The target is a DUF3718 domain-containing protein from Alteromonadaceae.

Target sequence: MLKIVKTSLVIATATLAFTGTAHANVEEALANICNIVTADDKGELRKKIRSVESDYRLKLHDYYSGISCNGQSLIRTAIENNAVEVGTLLVKKMPSKELQAPEKDGKTLQAWISENGHQSHAIASVLEGRL

Starting minibinder sequence: SERERIRRALRIVVEEVYRALREAGAERFDVDAVVDLIEAAFVRLGLRSVMNEAATRAERVLERLKGEGFTPEEVRRILREVFEEFVSQ

Backbone model:
Amino acid sequence: MLKIVKTSLVIATATLAFTGTAHANVEEALANICNIVTADDKGELRKKIRSVESDYRLKLHDYYSGISCNGQSLIRTAIENNAVEVGTLLVKKMPSKELQAPEKDGKTLQAWISENGHQSHAIASVLEGRL
Amino acid sequence: SERERIRRALRIVVEEVYRALREAGAERFDVDAVVDLIEAAFVRLGLRSVMNEAATRAERVLERLKGEGFTPEEVRRILREVFEEFVSQ
Repeated sequence: MLKIVKTSLVIATATLAFTGTAHANVEEALANICNIVTADDKGELRKKIRSVESDYRLKLHDYYSGISCNGQSLIRTAIENNAVEVGTLLVKKMPSKELQAPEKDGKTLQAWISENGHQSHAIASVLEGRL
Repeated sequence: SERERIRRALRIVVEEVYRALREAGAERFDVDAVVDLIEAAFVRLGLRSVMNEAATRAERVLERLKGEGFTPEEVRRILREVFEEFVSQ
């Protein structure tokens, strides 16, 4: 299993860990996912998710935990950028068990939301309905 | 032919989505729920190669027609029209 970490100044960087010979192609396919999330482009996000499943047979939950946008998960990035349409889609597509799991920093989404004052965010309300 | 095979397969997708909506038991479904079921049907039937374009077309039509959601019968009708147009081009 390979991990690739990138840091960008202003532009969010997707970081992915995959096995096998196709990892560079999947990394390229997901390279702009952080920008799609930041822009709240629900149509492009859904199309990206479909394309990855079509080409690589990976569902969102297979790569969600491997993606980092300036050090944050996709759902945290959506909340921080007030990307309500994208954040809602992400929460609806992730399995409930994965939504409850600690993320890379050891904190669940729910704990992170509370600690960062996002309890009233529309995405937080959607998350509560999934728990 | 390839086109006829795809047409037949898309009709099966429509009926799989309709059945799944009926089994869920709700009266109306939002666009996200319908699109999720469309995608699941394509994957289950081994149709990943056409899924991206066909599902994108269906999503675009459903988003344009959204209101208080869709009944299973409305979804079935809409998908039949969208997929027949898709395969006829």

Every structure and effect described here comes from computational prediction rather than measurement.

Problem: Would the Asp30Thr, Glu39Lys, Met51Phe mutant bind less well than the starting binder, our reference until a mutant improves on it?

Solution: Yes, much less well, the prediction says. The binder's Asp30 forms a salt bridge with target Lys92, Glu39 bridges to target Arg50 and Lys93, and Met51 rests on target Glu53 and Ser54. The mutant cannot be placed reliably, plausibly because it removes two acids and puts a positive charge opposite positive partners.

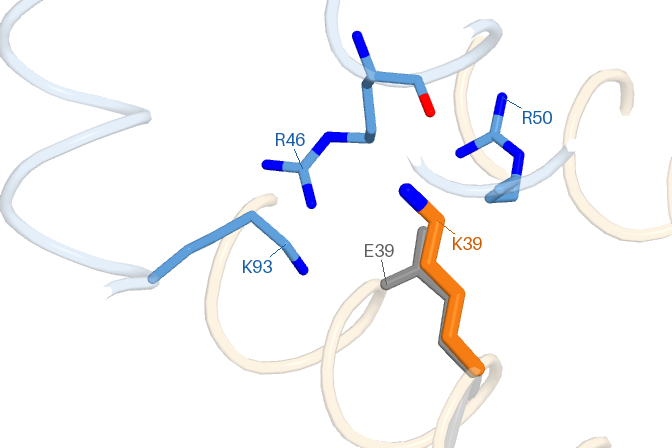
Glu39Lys overlaid on the reference pose near target Arg46, Arg50 and Lys93, with the old side chain gray, the new one orange and target residues blue. Only one of the repeated predictions is pictured each time, with dashes for its possible hydrogen bonds; the text goes by what most predictions agree on, which may be fewer bonds.

Problem: If Ser49Lys and Met51Leu were made, would binding suffer?

Solution: Yes, binding is predicted to suffer. The binder's loop residue Ser49 only grazes target Ser54, while Met51, in helix 3, lies against target Glu53 and Ser54. The mutant's placement is uncertain. Lysine may be unwelcome near this basic surface, or branched leucine may fit less well than flexible methionine.

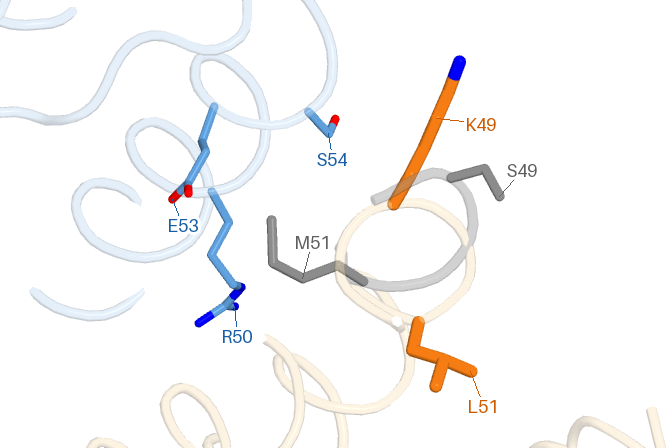
Met51Leu and Ser49Lys with target Arg50, Glu53 and Ser54.

Problem: True or false: Asp30Glu, Asp32Ser and Glu63Val would cost the binder some of its binding.

Solution: True, a large loss is predicted. The binder's Asp32, in helix 2, pairs with target Lys42, Arg46 and Lys92, while Glu63 shares Lys42 and Asp30 shares Lys92. No dependable complex emerges. Glu30 keeps its charge, so the two lost acids are the likelier cause.

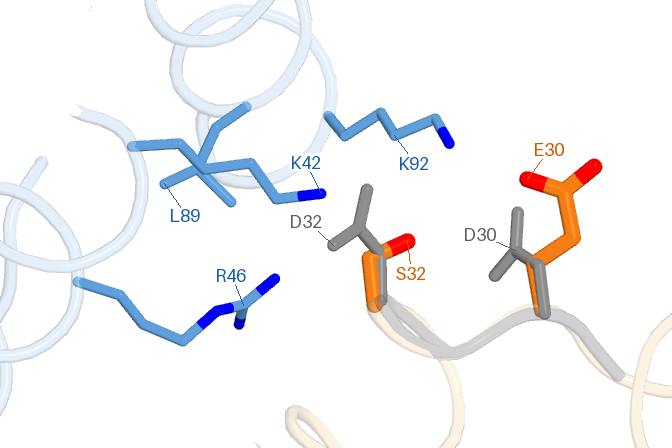
Asp32Ser and Asp30Glu overlaid on the reference pose near target Lys42, Arg46 and Lys92.

Problem: Are Glu39Asp, Arg48Tyr and Glu85Ala worth making?

Solution: Probably, yes: a large gain in binding is predicted. The binder's loop residue Arg48 sits close to target Arg57, a like charge. Tyr48 still packs against Arg57 and Ser54 without that repulsion, though it gives up a hydrogen bond to Ser54. The shorter Asp39 keeps the bridge to target Arg50 but loses Lys93, and binder position 85 makes no lasting contact. Tyrosine is the likeliest contributor, although it is not tested alone. This mutant becomes the reference.

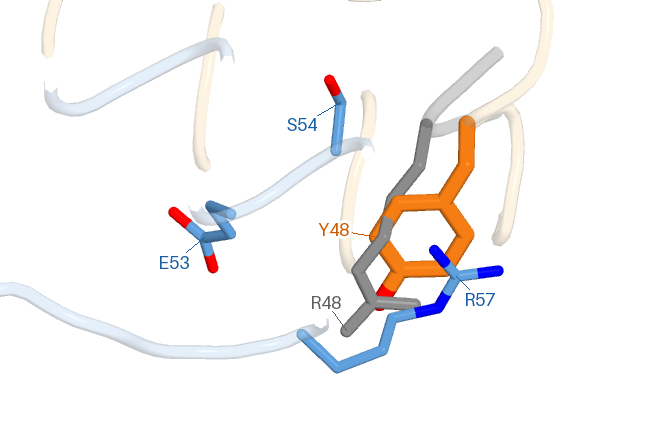
Arg48Tyr with target Glu53, Ser54 and Arg57.

Problem: Would the Val43Ala, Tyr48Leu mutant bind less well than the reference?

Solution: Yes, far less well in the model. The binder's Val43, in helix 2, packs against target Glu53, which alanine hardly reaches. Leu48 touches target Glu53 and Arg57 and makes a backbone hydrogen bond to Ser54, while binder Met51 leaves Ser54. Being uncharged may not be enough at position 48, or the lost valine may matter.

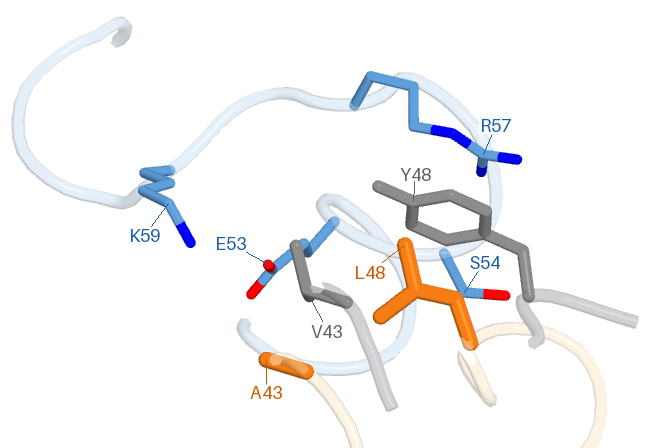
Tyr48Leu and Val43Ala with target Glu53, Ser54 and Arg57.

Problem: If Asp36Ile and Tyr48Glu were made, would binding suffer?

Solution: Yes, the predicted loss is severe. The binder's Asp36 bridges to target Lys93, which isoleucine cannot do. Glutamate at 48 might seem a match for target Arg57, but it gives up the ring and brings negative charge near target Glu53. The model settles on no arrangement, and either replacement could be responsible.

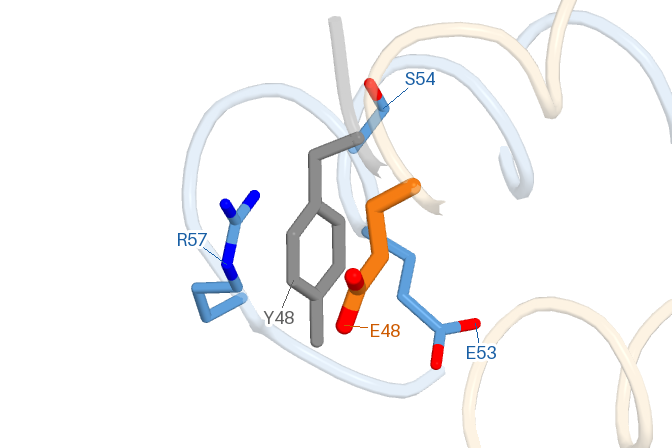
Tyr48Glu with target Glu53, Ser54 and Arg57.

Problem: True or false: Arg11Glu, Val34Ala and Glu59Asp would weaken binding.

Solution: False; the mutant is predicted to gain binding. Binder positions 11 and 34 have no lasting target contact. In helix 3, Asp59 keeps Glu59's bridges to target Arg46 and Arg50 and now packs against both, rather than Arg46 alone. Binder Asp32 regains a bridge to target Lys92, and binder Arg60 gains one to target Glu44. The shorter acid may seat the helix better, or the lower net charge may help. All three replacements enter the reference.

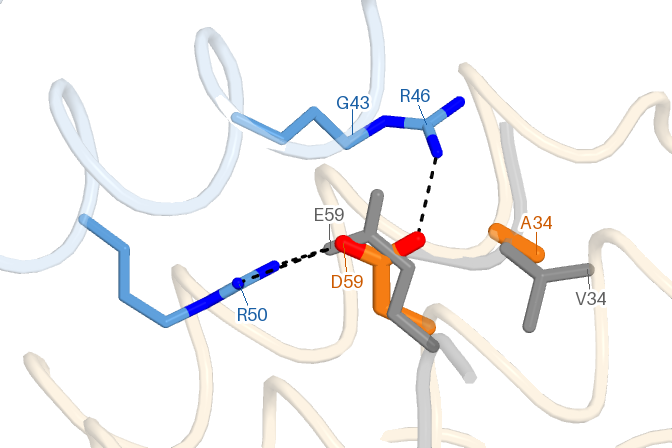
Glu59Asp and Val34Ala with target Gly43, Arg46 and Arg50.

Problem: Are Val31Arg, Arg60Leu and Glu63Met worth trying?

Solution: Probably not; binding is predicted to fall sharply. The binder's Glu63 bridges to target Lys42 and Arg46, and Arg60 engages target Glu44 and the backbone of Gly43. Hydrophobic side chains cannot supply these bonds, and Arg31 adds positive charge where valine brushes target Arg46. Together, these changes may explain why no reliable pose appears.

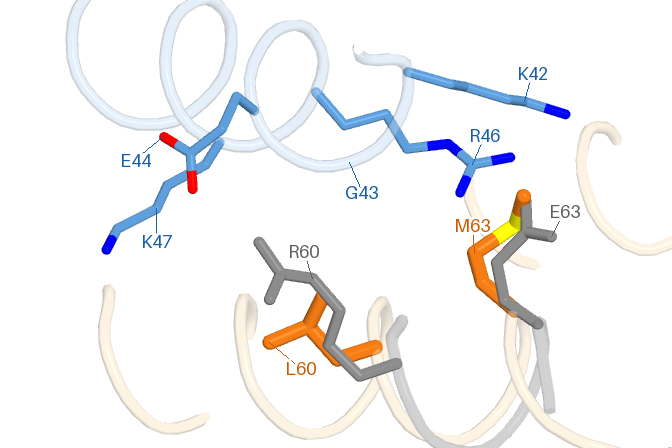
Glu63Met and Arg60Leu overlaid on the reference pose near target Lys42, Gly43, Glu44 and Arg46.

Problem: Would the Asp39Glu, Met51Phe mutant bind less well than the reference?

Solution: No, it is expected to bind better. The binder's longer Glu39 reaches target Lys93 again and both bridges to and packs against Arg50. Phe51 lies on target Arg50 and Glu53, where methionine touched Arg50 and Ser54. Binder Tyr48 also gains target Glu53 and Asn52 gains Lys47, though the bridges from binder Asp59 to Arg46 and Arg60 to Glu44 disappear. Phe51 was also in the first mutant, which suggests its companions caused that loss. Both replacements join the reference.

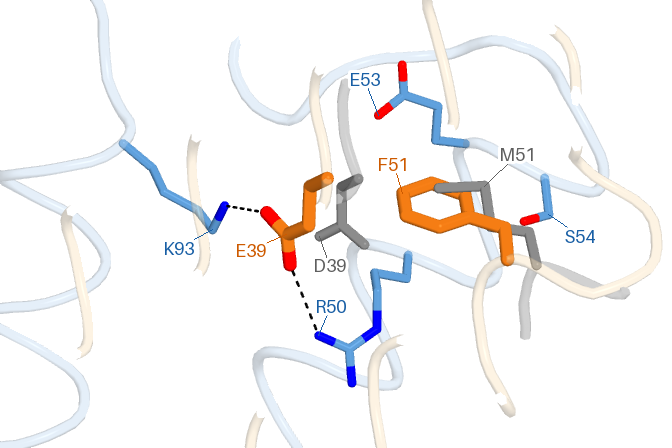
Met51Phe and Asp39Glu with target Arg50, Glu53, Ser54 and Lys93.

Problem: If Glu39Pro and Tyr48Lys were made, would binding suffer?

Solution: Yes, heavily, according to the prediction. Proline removes the binder's bridges to target Arg50 and Lys93 and may distort helix 2. Lysine replaces a ring resting on target Glu53, Ser54 and Arg57 with a charge that could repel Arg57. The mutant has no trustworthy placement.

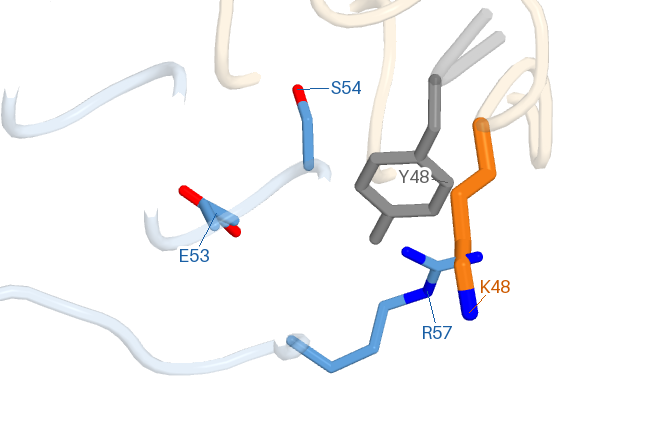
Tyr48Lys overlaid on the reference pose near target Glu53, Ser54 and Arg57.

Problem: True or false: Asp36Glu, Glu39Gln and Val43Ile would cost some binding.

Solution: True, and the computed loss is large. The binder's Asp36 and Glu39 share target Lys93, and Val43 meets target Glu53. Each replacement looks mild, yet the complex becomes uncertain. Glutamine has nearly glutamate's shape without its charge, hinting that charge matters at 39, though the two larger neighbours could also fit poorly.

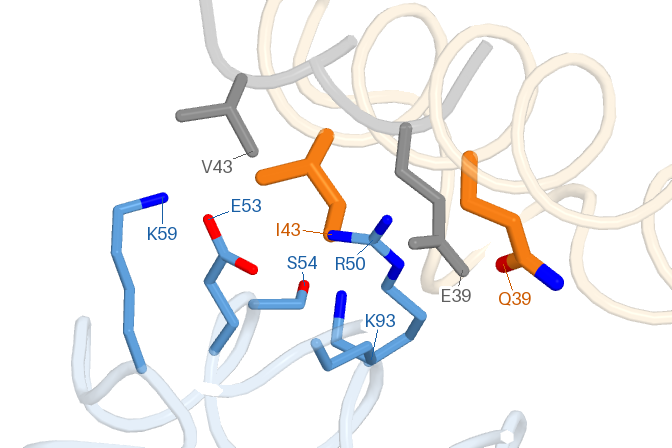
Glu39Gln and Val43Ile with target Arg50, Glu53 and Lys93.

Problem: Is it worth making Glu39His, Ala55Arg and Asp59Glu?

Solution: Probably not; a steep fall in binding is predicted. All three binder positions meet target Arg50: Glu39 and Asp59 through salt bridges, Ala55 through packing. Histidine removes one negative partner, and arginine introduces a bulky like charge. That probably spoils the site around Arg50, though the mutant's pose is too uncertain to show it.

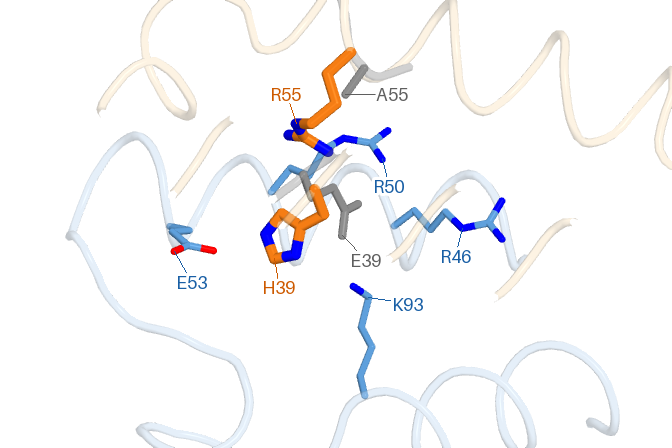
Glu39His and Ala55Arg overlaid on the reference pose near target Arg46, Arg50 and Lys93.

Problem: Would the Glu39Ile, Tyr48Arg mutant bind less well than the reference?

Solution: Yes, it is predicted to bind far less well. Isoleucine at binder position 39 cannot pair with target Arg50 or Lys93, and Arg48 restores the charge that sat beside target Arg57 in the starting design. No convincing complex forms, and both replacements plausibly contribute.

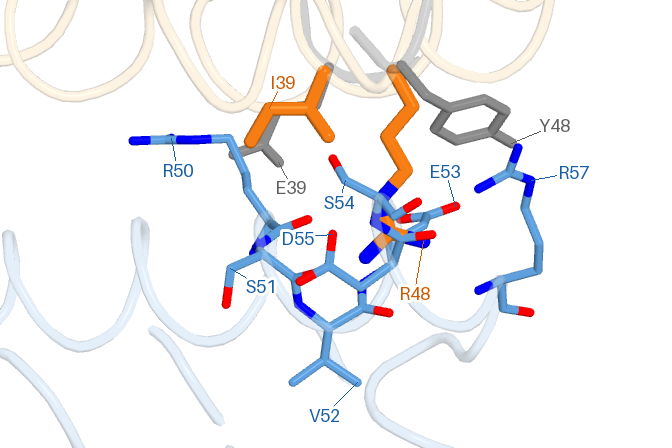
Tyr48Arg and Glu39Ile overlaid on the reference pose near target Arg50, Glu53, Ser54 and Arg57.

Problem: If Asp32Tyr, Val35Ile and Phe51Gln were made, would binding suffer?

Solution: Yes, a major loss is expected. Tyrosine cannot replace binder Asp32's bridges to target Lys42, Arg46 and Lys92. Isoleucine adds bulk where Val35 meets target Arg46, and glutamine removes the ring lying on target Arg50 and Glu53. With no reliable pose, the lost acid is only the leading suspect.

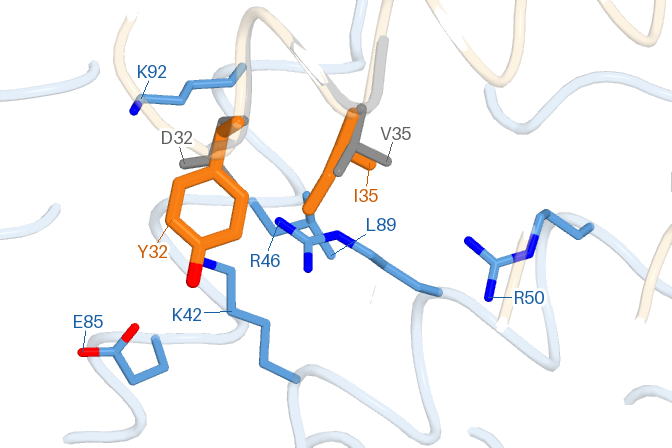
Asp32Tyr and Val35Ile overlaid on the reference pose near target Lys42, Arg46 and Lys92.

Problem: True or false: Asp30Tyr, Val31Ala and Ala55Met would weaken binding.

Solution: True; much binding is lost in the prediction. The binder gives up Asp30's bridge to target Lys92 and trims Val31, which only skims target Arg46. Methionine may also crowd target Arg50 where little Ala55 fits. The model cannot position this mutant with confidence.

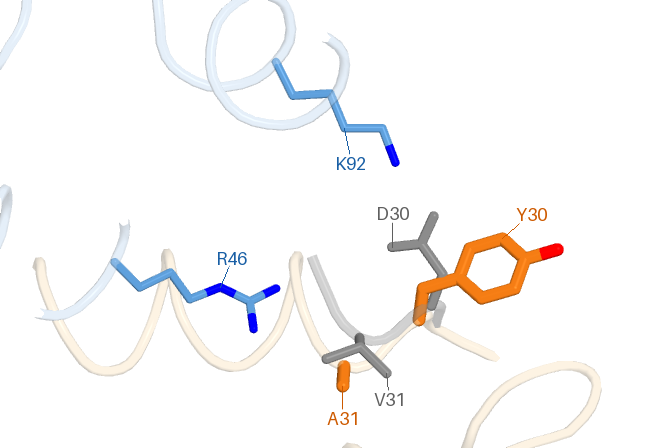
Asp30Tyr and Val31Ala overlaid on the reference pose near target Arg46 and Lys92.

Problem: Would Val43Thr, Phe51Met and Asp59Glu be worthwhile?

Solution: Probably not; predicted binding drops a long way. The binder's Thr43 still meets target Glu53, and Glu59 even adds a bridge to target Arg46. However, Met51 touches target Glu53 and Ser54 without phenylalanine's contact with Arg50, and binder Asn52 loses target Lys47. Poorer packing may outweigh the extra salt bridge.

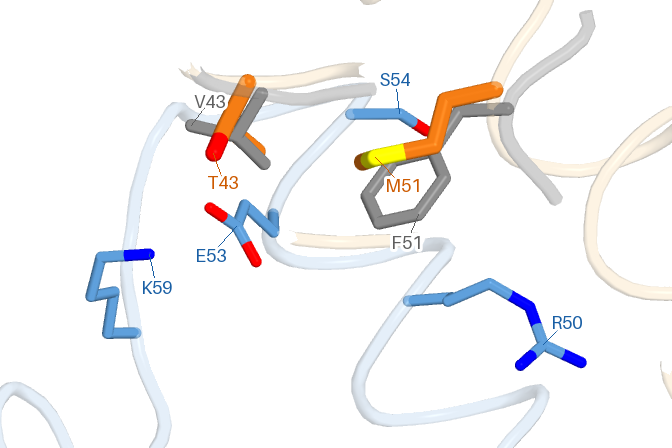
Phe51Met and Val43Thr with target Arg50, Glu53 and Ser54.

Problem: Would the Asp30Asn, Val31Leu, Glu39Ala mutant bind less well than the reference?

Solution: Yes, much less well by prediction. The binder loses the charges that pair Asp30 with target Lys92 and Glu39 with target Arg50 and Lys93, while leucine enlarges a side chain near target Arg46. Its placement becomes doubtful, most likely because two acids are neutralized.

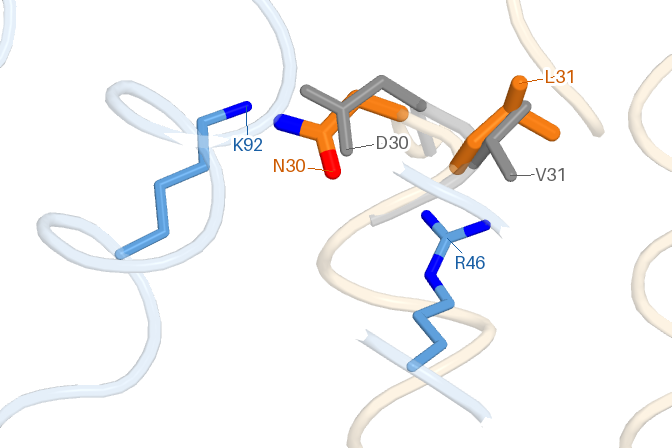
Asp30Asn and Val31Leu overlaid on the reference pose near target Arg46 and Lys92.

Problem: If Phe51Thr and Asp59Ser were made, would binding suffer?

Solution: Yes, modelled binding suffers greatly. The binder's Thr51 makes no lasting contact where phenylalanine covered target Arg50 and Glu53. Ser59 loses aspartate's bridge to Arg50 and scarcely reaches target Arg46. Binder Val43 and Tyr48 also stop packing against Glu53, suggesting that these small side chains loosen the surrounding interface.

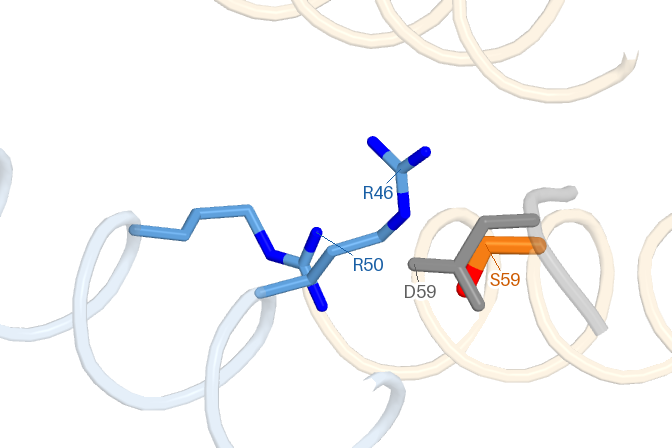
Asp59Ser with target Arg46 and Arg50.

Problem: True or false: Asp32Ile and Asn52Asp would cost the binder some of its binding.

Solution: True, with a large predicted loss. Isoleucine removes binder Asp32's bridges to target Lys42, Arg46 and Lys92. Binder Asn52 hydrogen-bonds to target Arg50 and the backbone of Lys47; aspartate suits their charge but cannot donate a side-chain hydrogen bond. No dependable pose results, and the two effects cannot be separated.

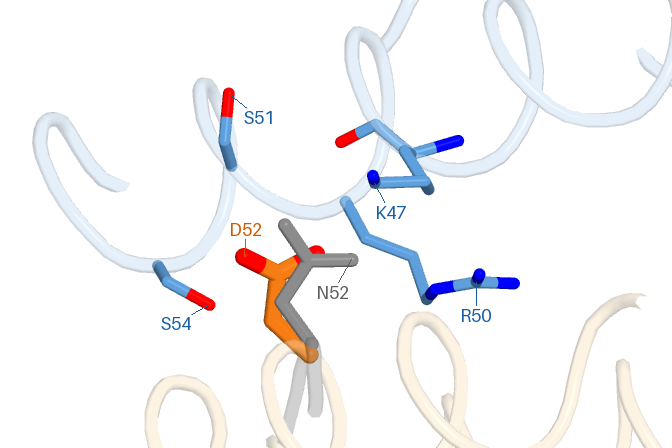
Asn52Asp overlaid on the reference pose near target Lys47 and Arg50.

The best design is the reference reached with Asp39Glu and Met51Phe, and it is predicted to bind far better than the start. It carries Arg11Glu, Val34Ala, Arg48Tyr, Met51Phe, Glu59Asp and Glu85Ala, with position 39 back at glutamate.

Final sequence: SERERIRRALEIVVEEVYRALREAGAERFDVDAAVDLIEAAFVRLGLYSVFNEAATRADRVLERLKGEGFTPEEVRRILREVFEAFVSQ

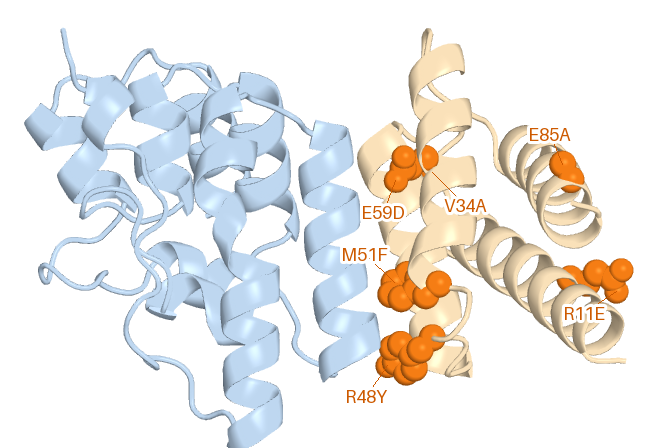
The final complex, with the target pale blue, the binder pale orange and side chains that differ from the start as orange spheres.

The predictions favor an acidic binder face against this target's lysines and arginines. Binder Asp30, Asp32 and Glu63 together engage target Lys42, Arg46 and Lys92, while Asp36, Glu39 and Asp59 cover target Arg50 and Lys93. Every mutant lacking an acid at 32 or 39 fares far worse, though always alongside other replacements.

They also favor aromatic packing: binder Tyr48 against target Glu53, Ser54 and Arg57, and Phe51 against target Arg50 and Glu53. Compact Val35, Val43 and Ala55 complete the binder's packing, and its Asn52 and Thr56 supply hydrogen bonds to target Arg50. The changes to avoid, on these predictions, are neutralizing the interface acids, adding positive charge opposite the target's arginines, enlarging position 55 and replacing either ring with a small or charged side chain.